The target was cytidine deaminase from Rhodococcus: MTRPSVAPCRELRAGATSEAGMVNDEDRNRVAGGDATRHPEFELARWAAENMPPEERARATVFTSGEHCPMCSAAHGWVGLGRIVYVSSAAQTAQWLAELGVPPAPVRPIPVQDIAPDVEVEGPIPELEEAIHALHRQFHAGA

The starting nanobody, numbered sequentially along its chain: EVQLVESGGGLVQAGGSLRLSCVASGITFSDFLRAWYRQPPGNERDWVATILFDEEVYADSVKGRFTVSRDNAKNTLYLQMNSLEPEDTATYYCWDLHGMIWGQGTLVTVSS

All structures and binding effects described here were computed rather than measured.

Round 1 made two CDR2 mutations, phenylalanine 53 to methionine and glutamate 56 to leucine. Phe53 had rested on the target's Arg13 and Ala14, while Glu56 grazed its Gln138. Predicted affinity was higher, and this became the running best. Met53 settled against target Gly15, and Leu56 hydrogen-bonded to Gln138 through its backbone. The binder's Leu52 also reached Leu135 and its His98 bonded to Glu11, so the gain may have come from several small adjustments.

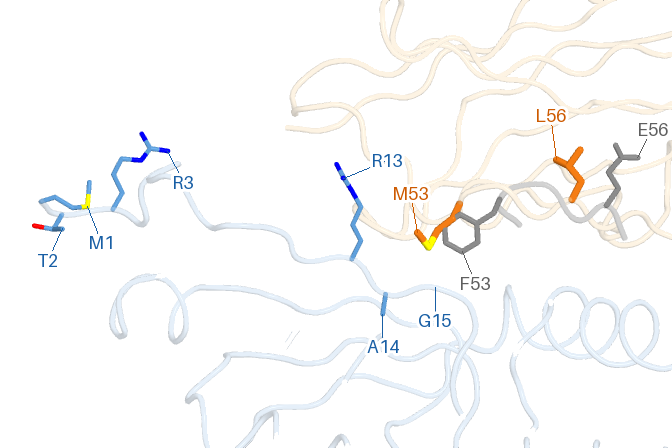
Phenylalanine 53 to methionine and glutamate 56 to leucine, with old side chains gray, new ones orange and target residues, including Arg13, Ala14 and Gly15, blue. Here and below, any dashes link polar atoms that lie close in one sampled model; a bond that most other predictions lack is treated as absent in the text.

Round 2 changed tyrosine 58 to aspartate in CDR2 and leucine 97 to threonine in CDR3. Tyr58 had no lasting contact, whereas Leu97 lay against the target's Phe63, Ile125 and Leu128. The pair was predicted to be harmful. Asp58 stayed clear of the target, Thr97 kept only Phe63, and the binder's His98 lost its hydrogen bond. Threonine was probably too short and polar for this greasy patch.

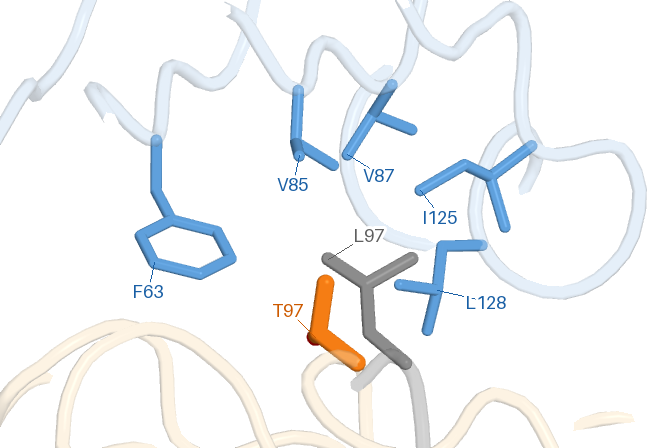
Leucine 97 to threonine, near target Phe63, Ile125 and Leu128.

Round 3 took aspartate 31 to threonine in CDR1 and leucine 52 to tyrosine in CDR2. Asp31 had brushed the target's Arg13, and Leu52 touched its Ala16 and Leu135. This variant was expected to be a weaker binder. Thr31 made no lasting contact, while Tyr52 met target Leu12, Arg13, Ser65 and Leu135 and bonded to Arg13's backbone. The nanobody shifted, however, losing contacts at Phe32 and His98, perhaps to make room for the ring.

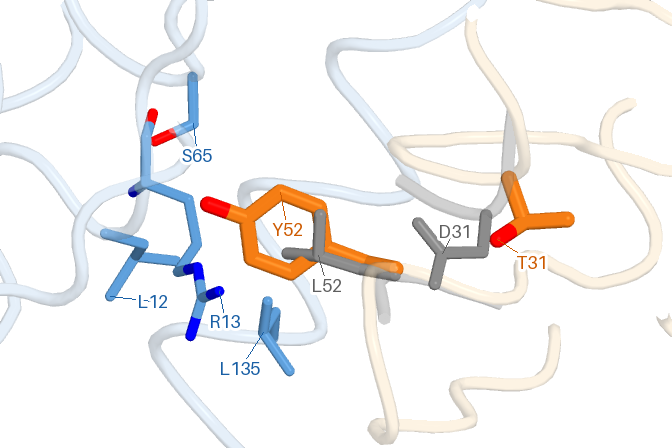
Leucine 52 to tyrosine and aspartate 31 to threonine, near target Leu12, Arg13, Ser65 and Leu135.

Round 4 combined leucine 33 to glycine in CDR1 with leucine 52 to isoleucine and glutamate 55 to asparagine in CDR2. On the target, Leu33 had touched Leu128, Leu52 Ala16 and Leu135, and Glu55 Val23 and Asn24. Predicted affinity rose, and all three were carried forward. Gly33 only skimmed Leu128, but Ile52 found Ile132, Asn55 lay on Leu135, and the binder's Val57 traded Ala134 for Ala131. Although Leu56 lost its hydrogen bond, CDR2 seemed to sit better on the target's helix.

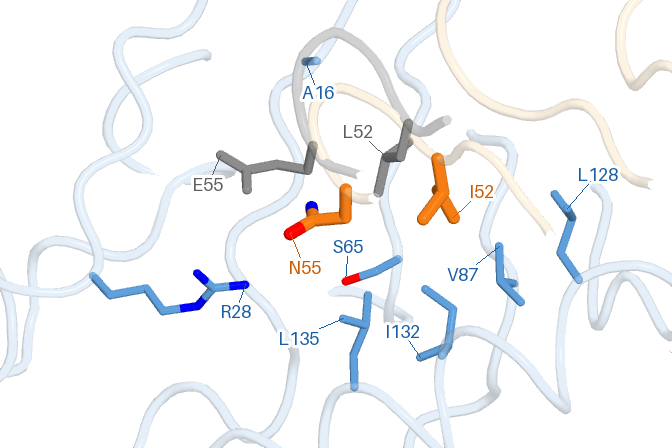
Leucine 52 to isoleucine and glutamate 55 to asparagine, near target Ala16, Ile132 and Leu135.

In round 5 the mutations were glycine 33 to alanine and, in CDR3, tryptophan 95 to threonine. Gly33 had been marginal to the interface, while Trp95 covered the target's Ile125, Glu127 and Leu128. Predicted affinity was far lower. No reliable pose emerged, so there were no contacts to inspect. Losing the broad ring was the likelier cause, since even leucine had been tolerated at 33.

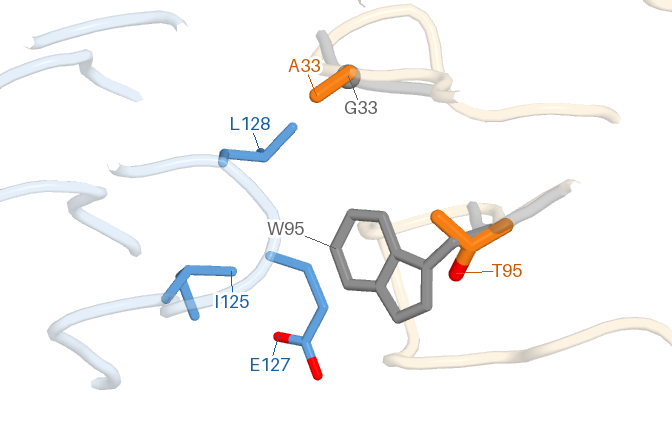
Tryptophan 95 to threonine and glycine 33 to alanine, overlaid on the earlier pose beside target Ile125, Glu127 and Leu128.

Round 6 returned glycine 33 to leucine and changed glycine 99 to threonine in CDR3. Gly33 had skimmed the target's Leu128, and Gly99 had no regular partner. The result was expected to bind more weakly than the running best. Leu33 regained Leu128 and Thr99 touched nothing consistently, but the binder's Ile52 lost Ile132 and its Val57 slid back to Ala134. This partly reversed round 4, suggesting that a small residue at 33 let CDR2 settle.

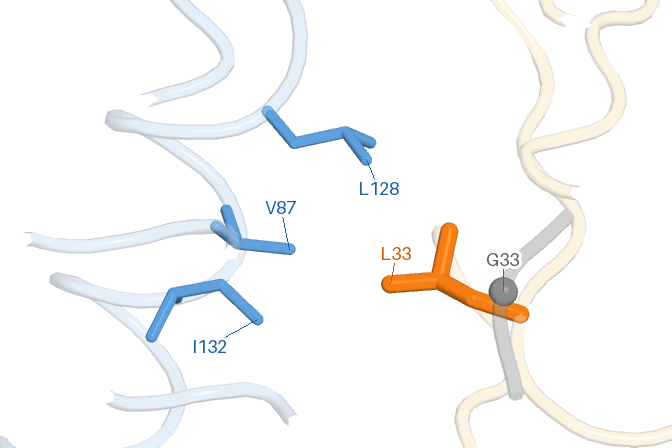
Glycine 33 to leucine, near target Val87, Leu128 and Ile132.

Round 7 tried valine 57 to tryptophan in CDR2 with leucine 97 to isoleucine. Val57 had sat on the target's Ala131 and Leu135, and Leu97 on its Phe63 and Ile125. These mutations were predicted to be very harmful. Trp57 kept both partners, while Ile97 held Phe63 and exchanged Ile125 for Val85 and Leu128. The contacts did not explain so large a drop, though side-chain shape may have mattered.

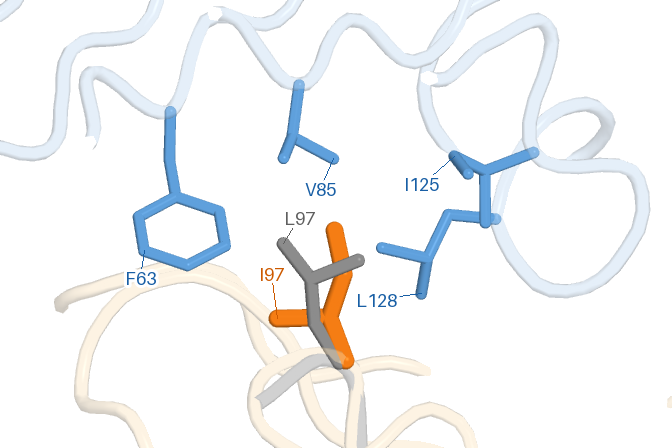
Leucine 97 to isoleucine, near target Phe63, Val85, Ile125 and Leu128.

Round 8 paired phenylalanine 32 to leucine in CDR1 with valine 57 to threonine. Phe32 had spanned the target's Phe63, Thr64, Val87 and Leu128, and Val57 its Ala131 and Leu135. Predicted affinity fell steeply. Leu32 reached just Arg13 and Phe63, and Thr57 let go of Ala131. Both mutations plausibly thinned the hydrophobic packing.

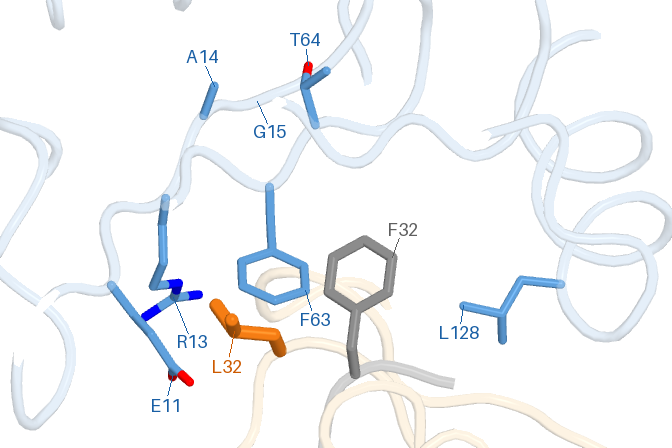
Phenylalanine 32 to leucine, near target Arg13, Phe63, Thr64 and Leu128.

The same positions, with the same original contacts, featured in round 9: phenylalanine 32 to arginine and valine 57 to isoleucine. A weaker binder was expected. Ile57 preserved valine's contacts, while Arg32 kept only target Phe63 and hydrogen-bonded to Thr17. The pose moved, and the binder's Asp54 gained a salt bridge to Arg13. These polar links apparently did not make up for the aromatic ring.

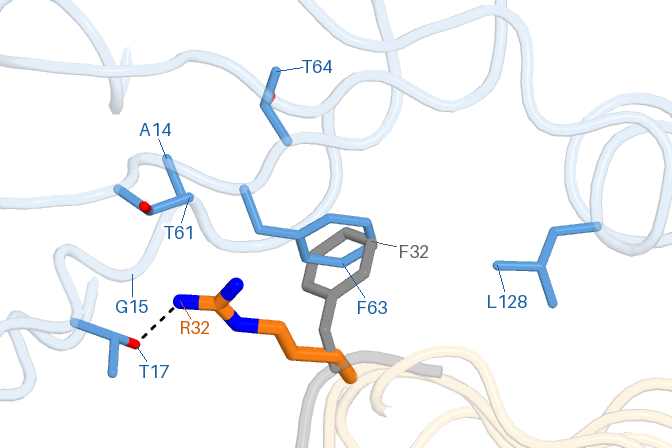
Phenylalanine 32 to arginine, near target Thr17, Phe63, Thr64 and Leu128.

Round 10 changed threonine 50 to serine and isoleucine 52 to threonine, both in CDR2. Thr50 had pressed on the target's Ala131 and Ile52 on its Ile132. The variant was expected to be a much weaker binder. Ser50 only grazed Leu128 and Ala131, though Thr52 still reached Ile132. Each mutation removed carbon from a nonpolar contact, which probably loosened the fit against the helix.

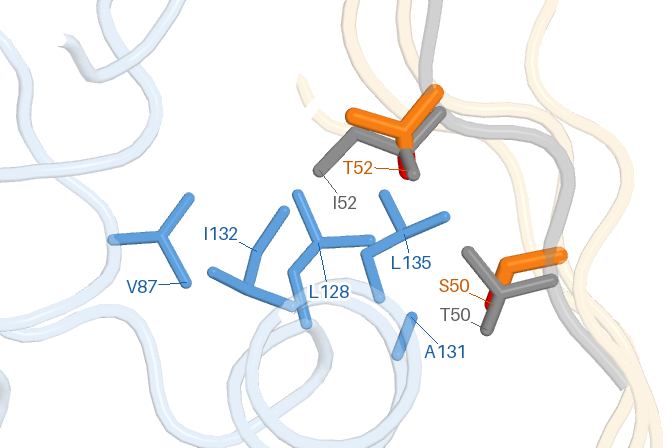
Isoleucine 52 to threonine and threonine 50 to serine, near target Leu128, Ala131 and Ile132.

Round 11 brought methionine 53 to glycine and, in CDR3, methionine 100 to arginine. Met53 had lain on the target's Ala14 and Gly15, and Met100 on its Glu122 and Ile125. Together they were predicted to be harmless but no help, and the running best stood. Gly53 merely brushed Arg13, while Arg100 formed a salt bridge with Glu122, close to the target's similarly charged Arg83. Gains and losses may have cancelled.

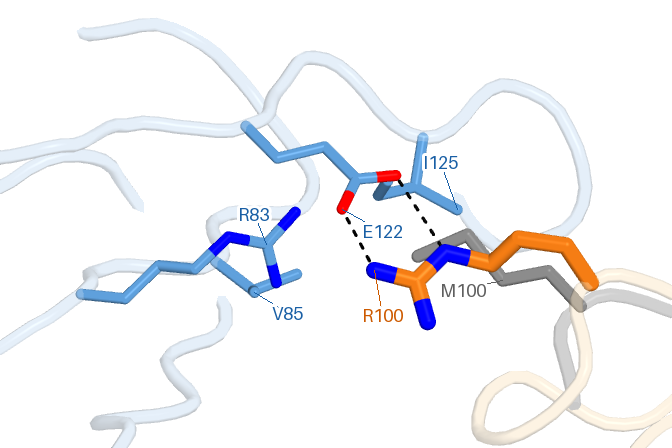
Methionine 100 to arginine, near target Arg83, Glu122 and Ile125.

Round 12 altered CDR3 with tryptophan 95 to valine and leucine 97 to phenylalanine. Trp95 had covered the target's Ile125, Glu127 and Leu128, and Leu97 its Phe63 and Ile125. Predicted affinity was much lower. Val95 retained only Leu128, Phe97 moved to Leu128 and Ile132, and the repositioned nanobody lost CDR2 contacts with Ala131 and Ile132. A ring at 97 seemed no substitute for one at 95.

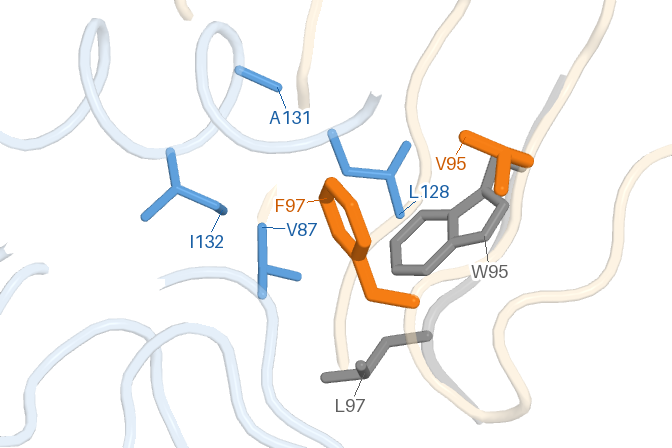
Leucine 97 to phenylalanine and tryptophan 95 to valine, near target Leu128, Ala131 and Ile132.

In round 13, phenylalanine 32 to leucine was joined by isoleucine 52 to alanine. Phe32 had bridged the target's Phe63, Thr64, Val87 and Leu128, while Ile52 touched its Ile132. The combination was predicted to be severely harmful. The pose changed, Leu32 held only Phe63, and Ala52 lost steady contact. Shrinking both side chains likely left the hydrophobic surface underfilled.

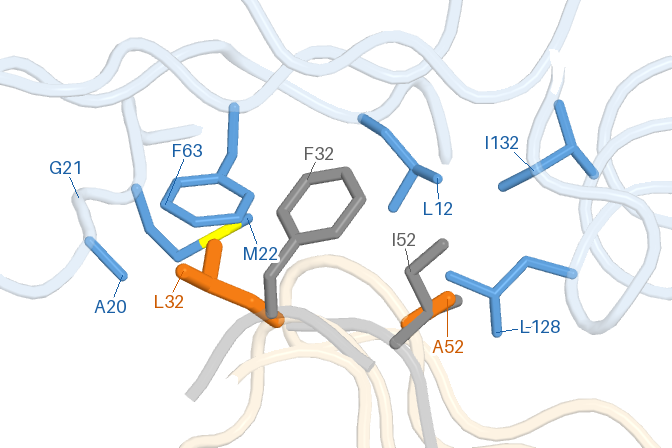
Phenylalanine 32 to leucine and isoleucine 52 to alanine, near target Phe63, Leu128 and Ile132.

Round 14 put arginine 34 to threonine in CDR1 alongside methionine 100 to arginine. Arg34 had only skirted the target's Leu128, and Met100 lay on its Glu122 and Ile125. This was expected to be a stronger binder and became the running best. Thr34 stayed marginal, and Arg100 again paired with Glu122 despite nearby Arg83. The binder's Ile52 added Leu128, and its Asp54 formed a salt bridge with Arg13. Keeping Met53 or introducing Thr34 could each explain the difference from round 11.

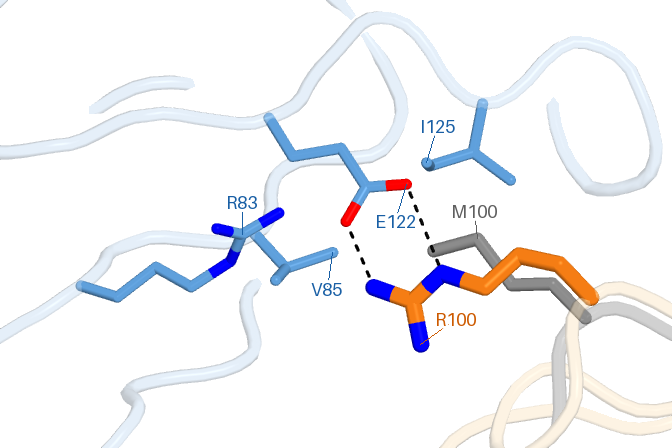
Methionine 100 to arginine, beside target Arg83, Val85, Glu122 and Ile125.

Round 15 tested glycine 33 to arginine and leucine 97 to asparagine. Gly33 had sat at the edge of the target's Leu128, and Leu97 against its Phe63 and Ile125. Predicted affinity dropped sharply, and the nanobody could not be placed with confidence. A bulky charge and a polar amide were presumably ill suited to this nonpolar surface.

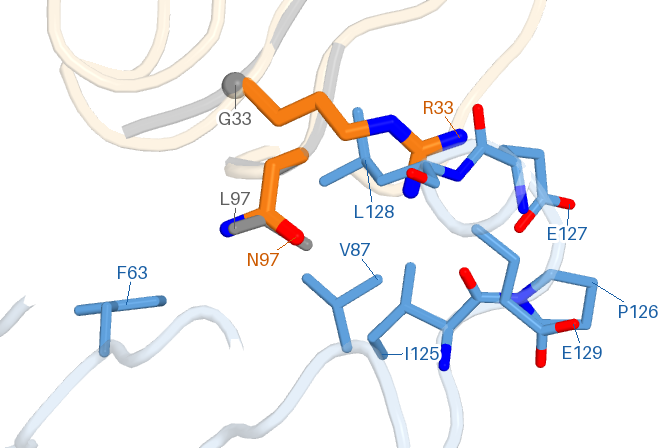
Leucine 97 to asparagine and glycine 33 to arginine, overlaid on the earlier pose near target Phe63, Ile125 and Leu128.

Round 16 changed asparagine 55 to aspartate and, in CDR3, histidine 98 to proline. Asn55 had rested on the target's Leu135, and His98 hydrogen-bonded to its Glu11. The mutations were predicted to be harmful. Asp55 stayed on Leu135, but Pro98 had no lasting partner, and the binder's Asp31 and Asp54 both lost their bonds to Arg13. Proline cannot donate a hydrogen bond, which may account for part of the loss.

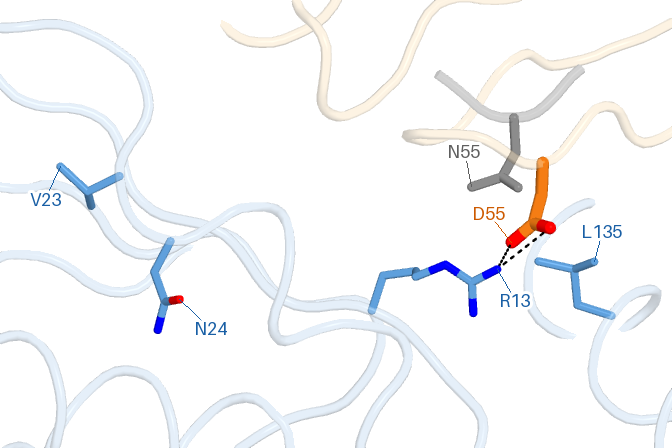
Asparagine 55 to aspartate, near target Arg13, Val23, Asn24 and Leu135.

Round 17 combined valine 57 to threonine with arginine 100 to serine. Val57 had touched the target's Ala131 and Leu135, and Arg100 paired with its Glu122. Predicted affinity was lower. Thr57 again gave up Ala131, Ser100 made no steady contact, and the binder's Asp54 lost its salt bridge. Reduced packing and lost charge pairing probably both contributed.

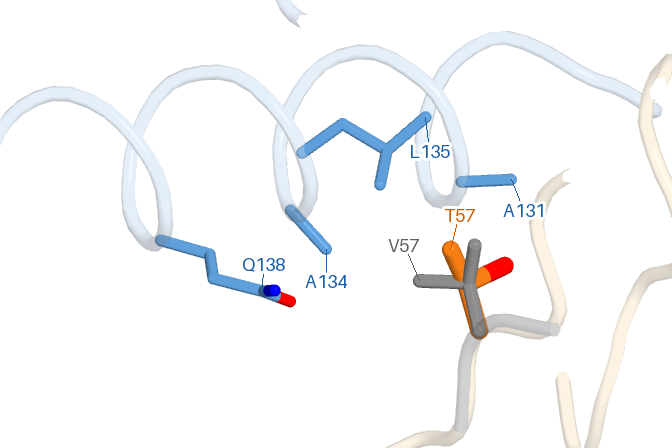
Valine 57 to threonine, near target Ala131, Ala134 and Leu135.

The overall best came from round 14. It carried the mutations of rounds 1, 4 and 14, had a confidently modelled interface, and was predicted to bind far more strongly than the starting nanobody.

Its sequence was: EVQLVESGGGLVQAGGSLRLSCVASGITFSDFGTAWYRQPPGNERDWVATIIMDNLVYADSVKGRFTVSRDNAKNTLYLQMNSLEPEDTATYYCWDLHGRIWGQGTLVTVSS

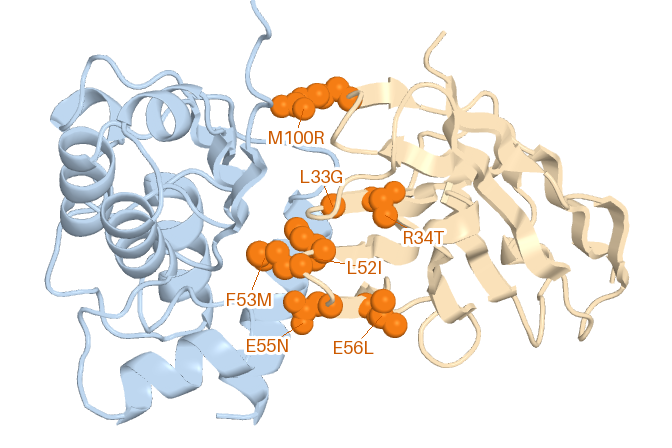
The final complex, with the target pale blue, the binder pale orange and side chains that differ from the start as orange spheres.

For this target, the predictions favor a closely fitted hydrophobic center. The binder's Phe32 and Trp95 supply aromatic rings and Leu97 an aliphatic side chain, together covering target Phe63, Val87, Ile125 and Leu128. Along the target's helix, compact branched residues suit Ala131, Ile132 and Leu135: Thr50, Ile52 and Val57, with glycine at 33 apparently leaving them room. The binder's framework residues, never varied, add Trp47 on that helix and Tyr37 and Trp102 on Glu127.

At the rim, the favored design matches its Asp54 to the target's Arg13, His98 to Glu11 and Arg100 to Glu122. The predictions argue against shrinking 32 or 95, replacing Leu97, enlarging 33, and putting large rings or more polar residues at 52 or 57. Since every round changed more than one residue, these preferences are inferences from combinations.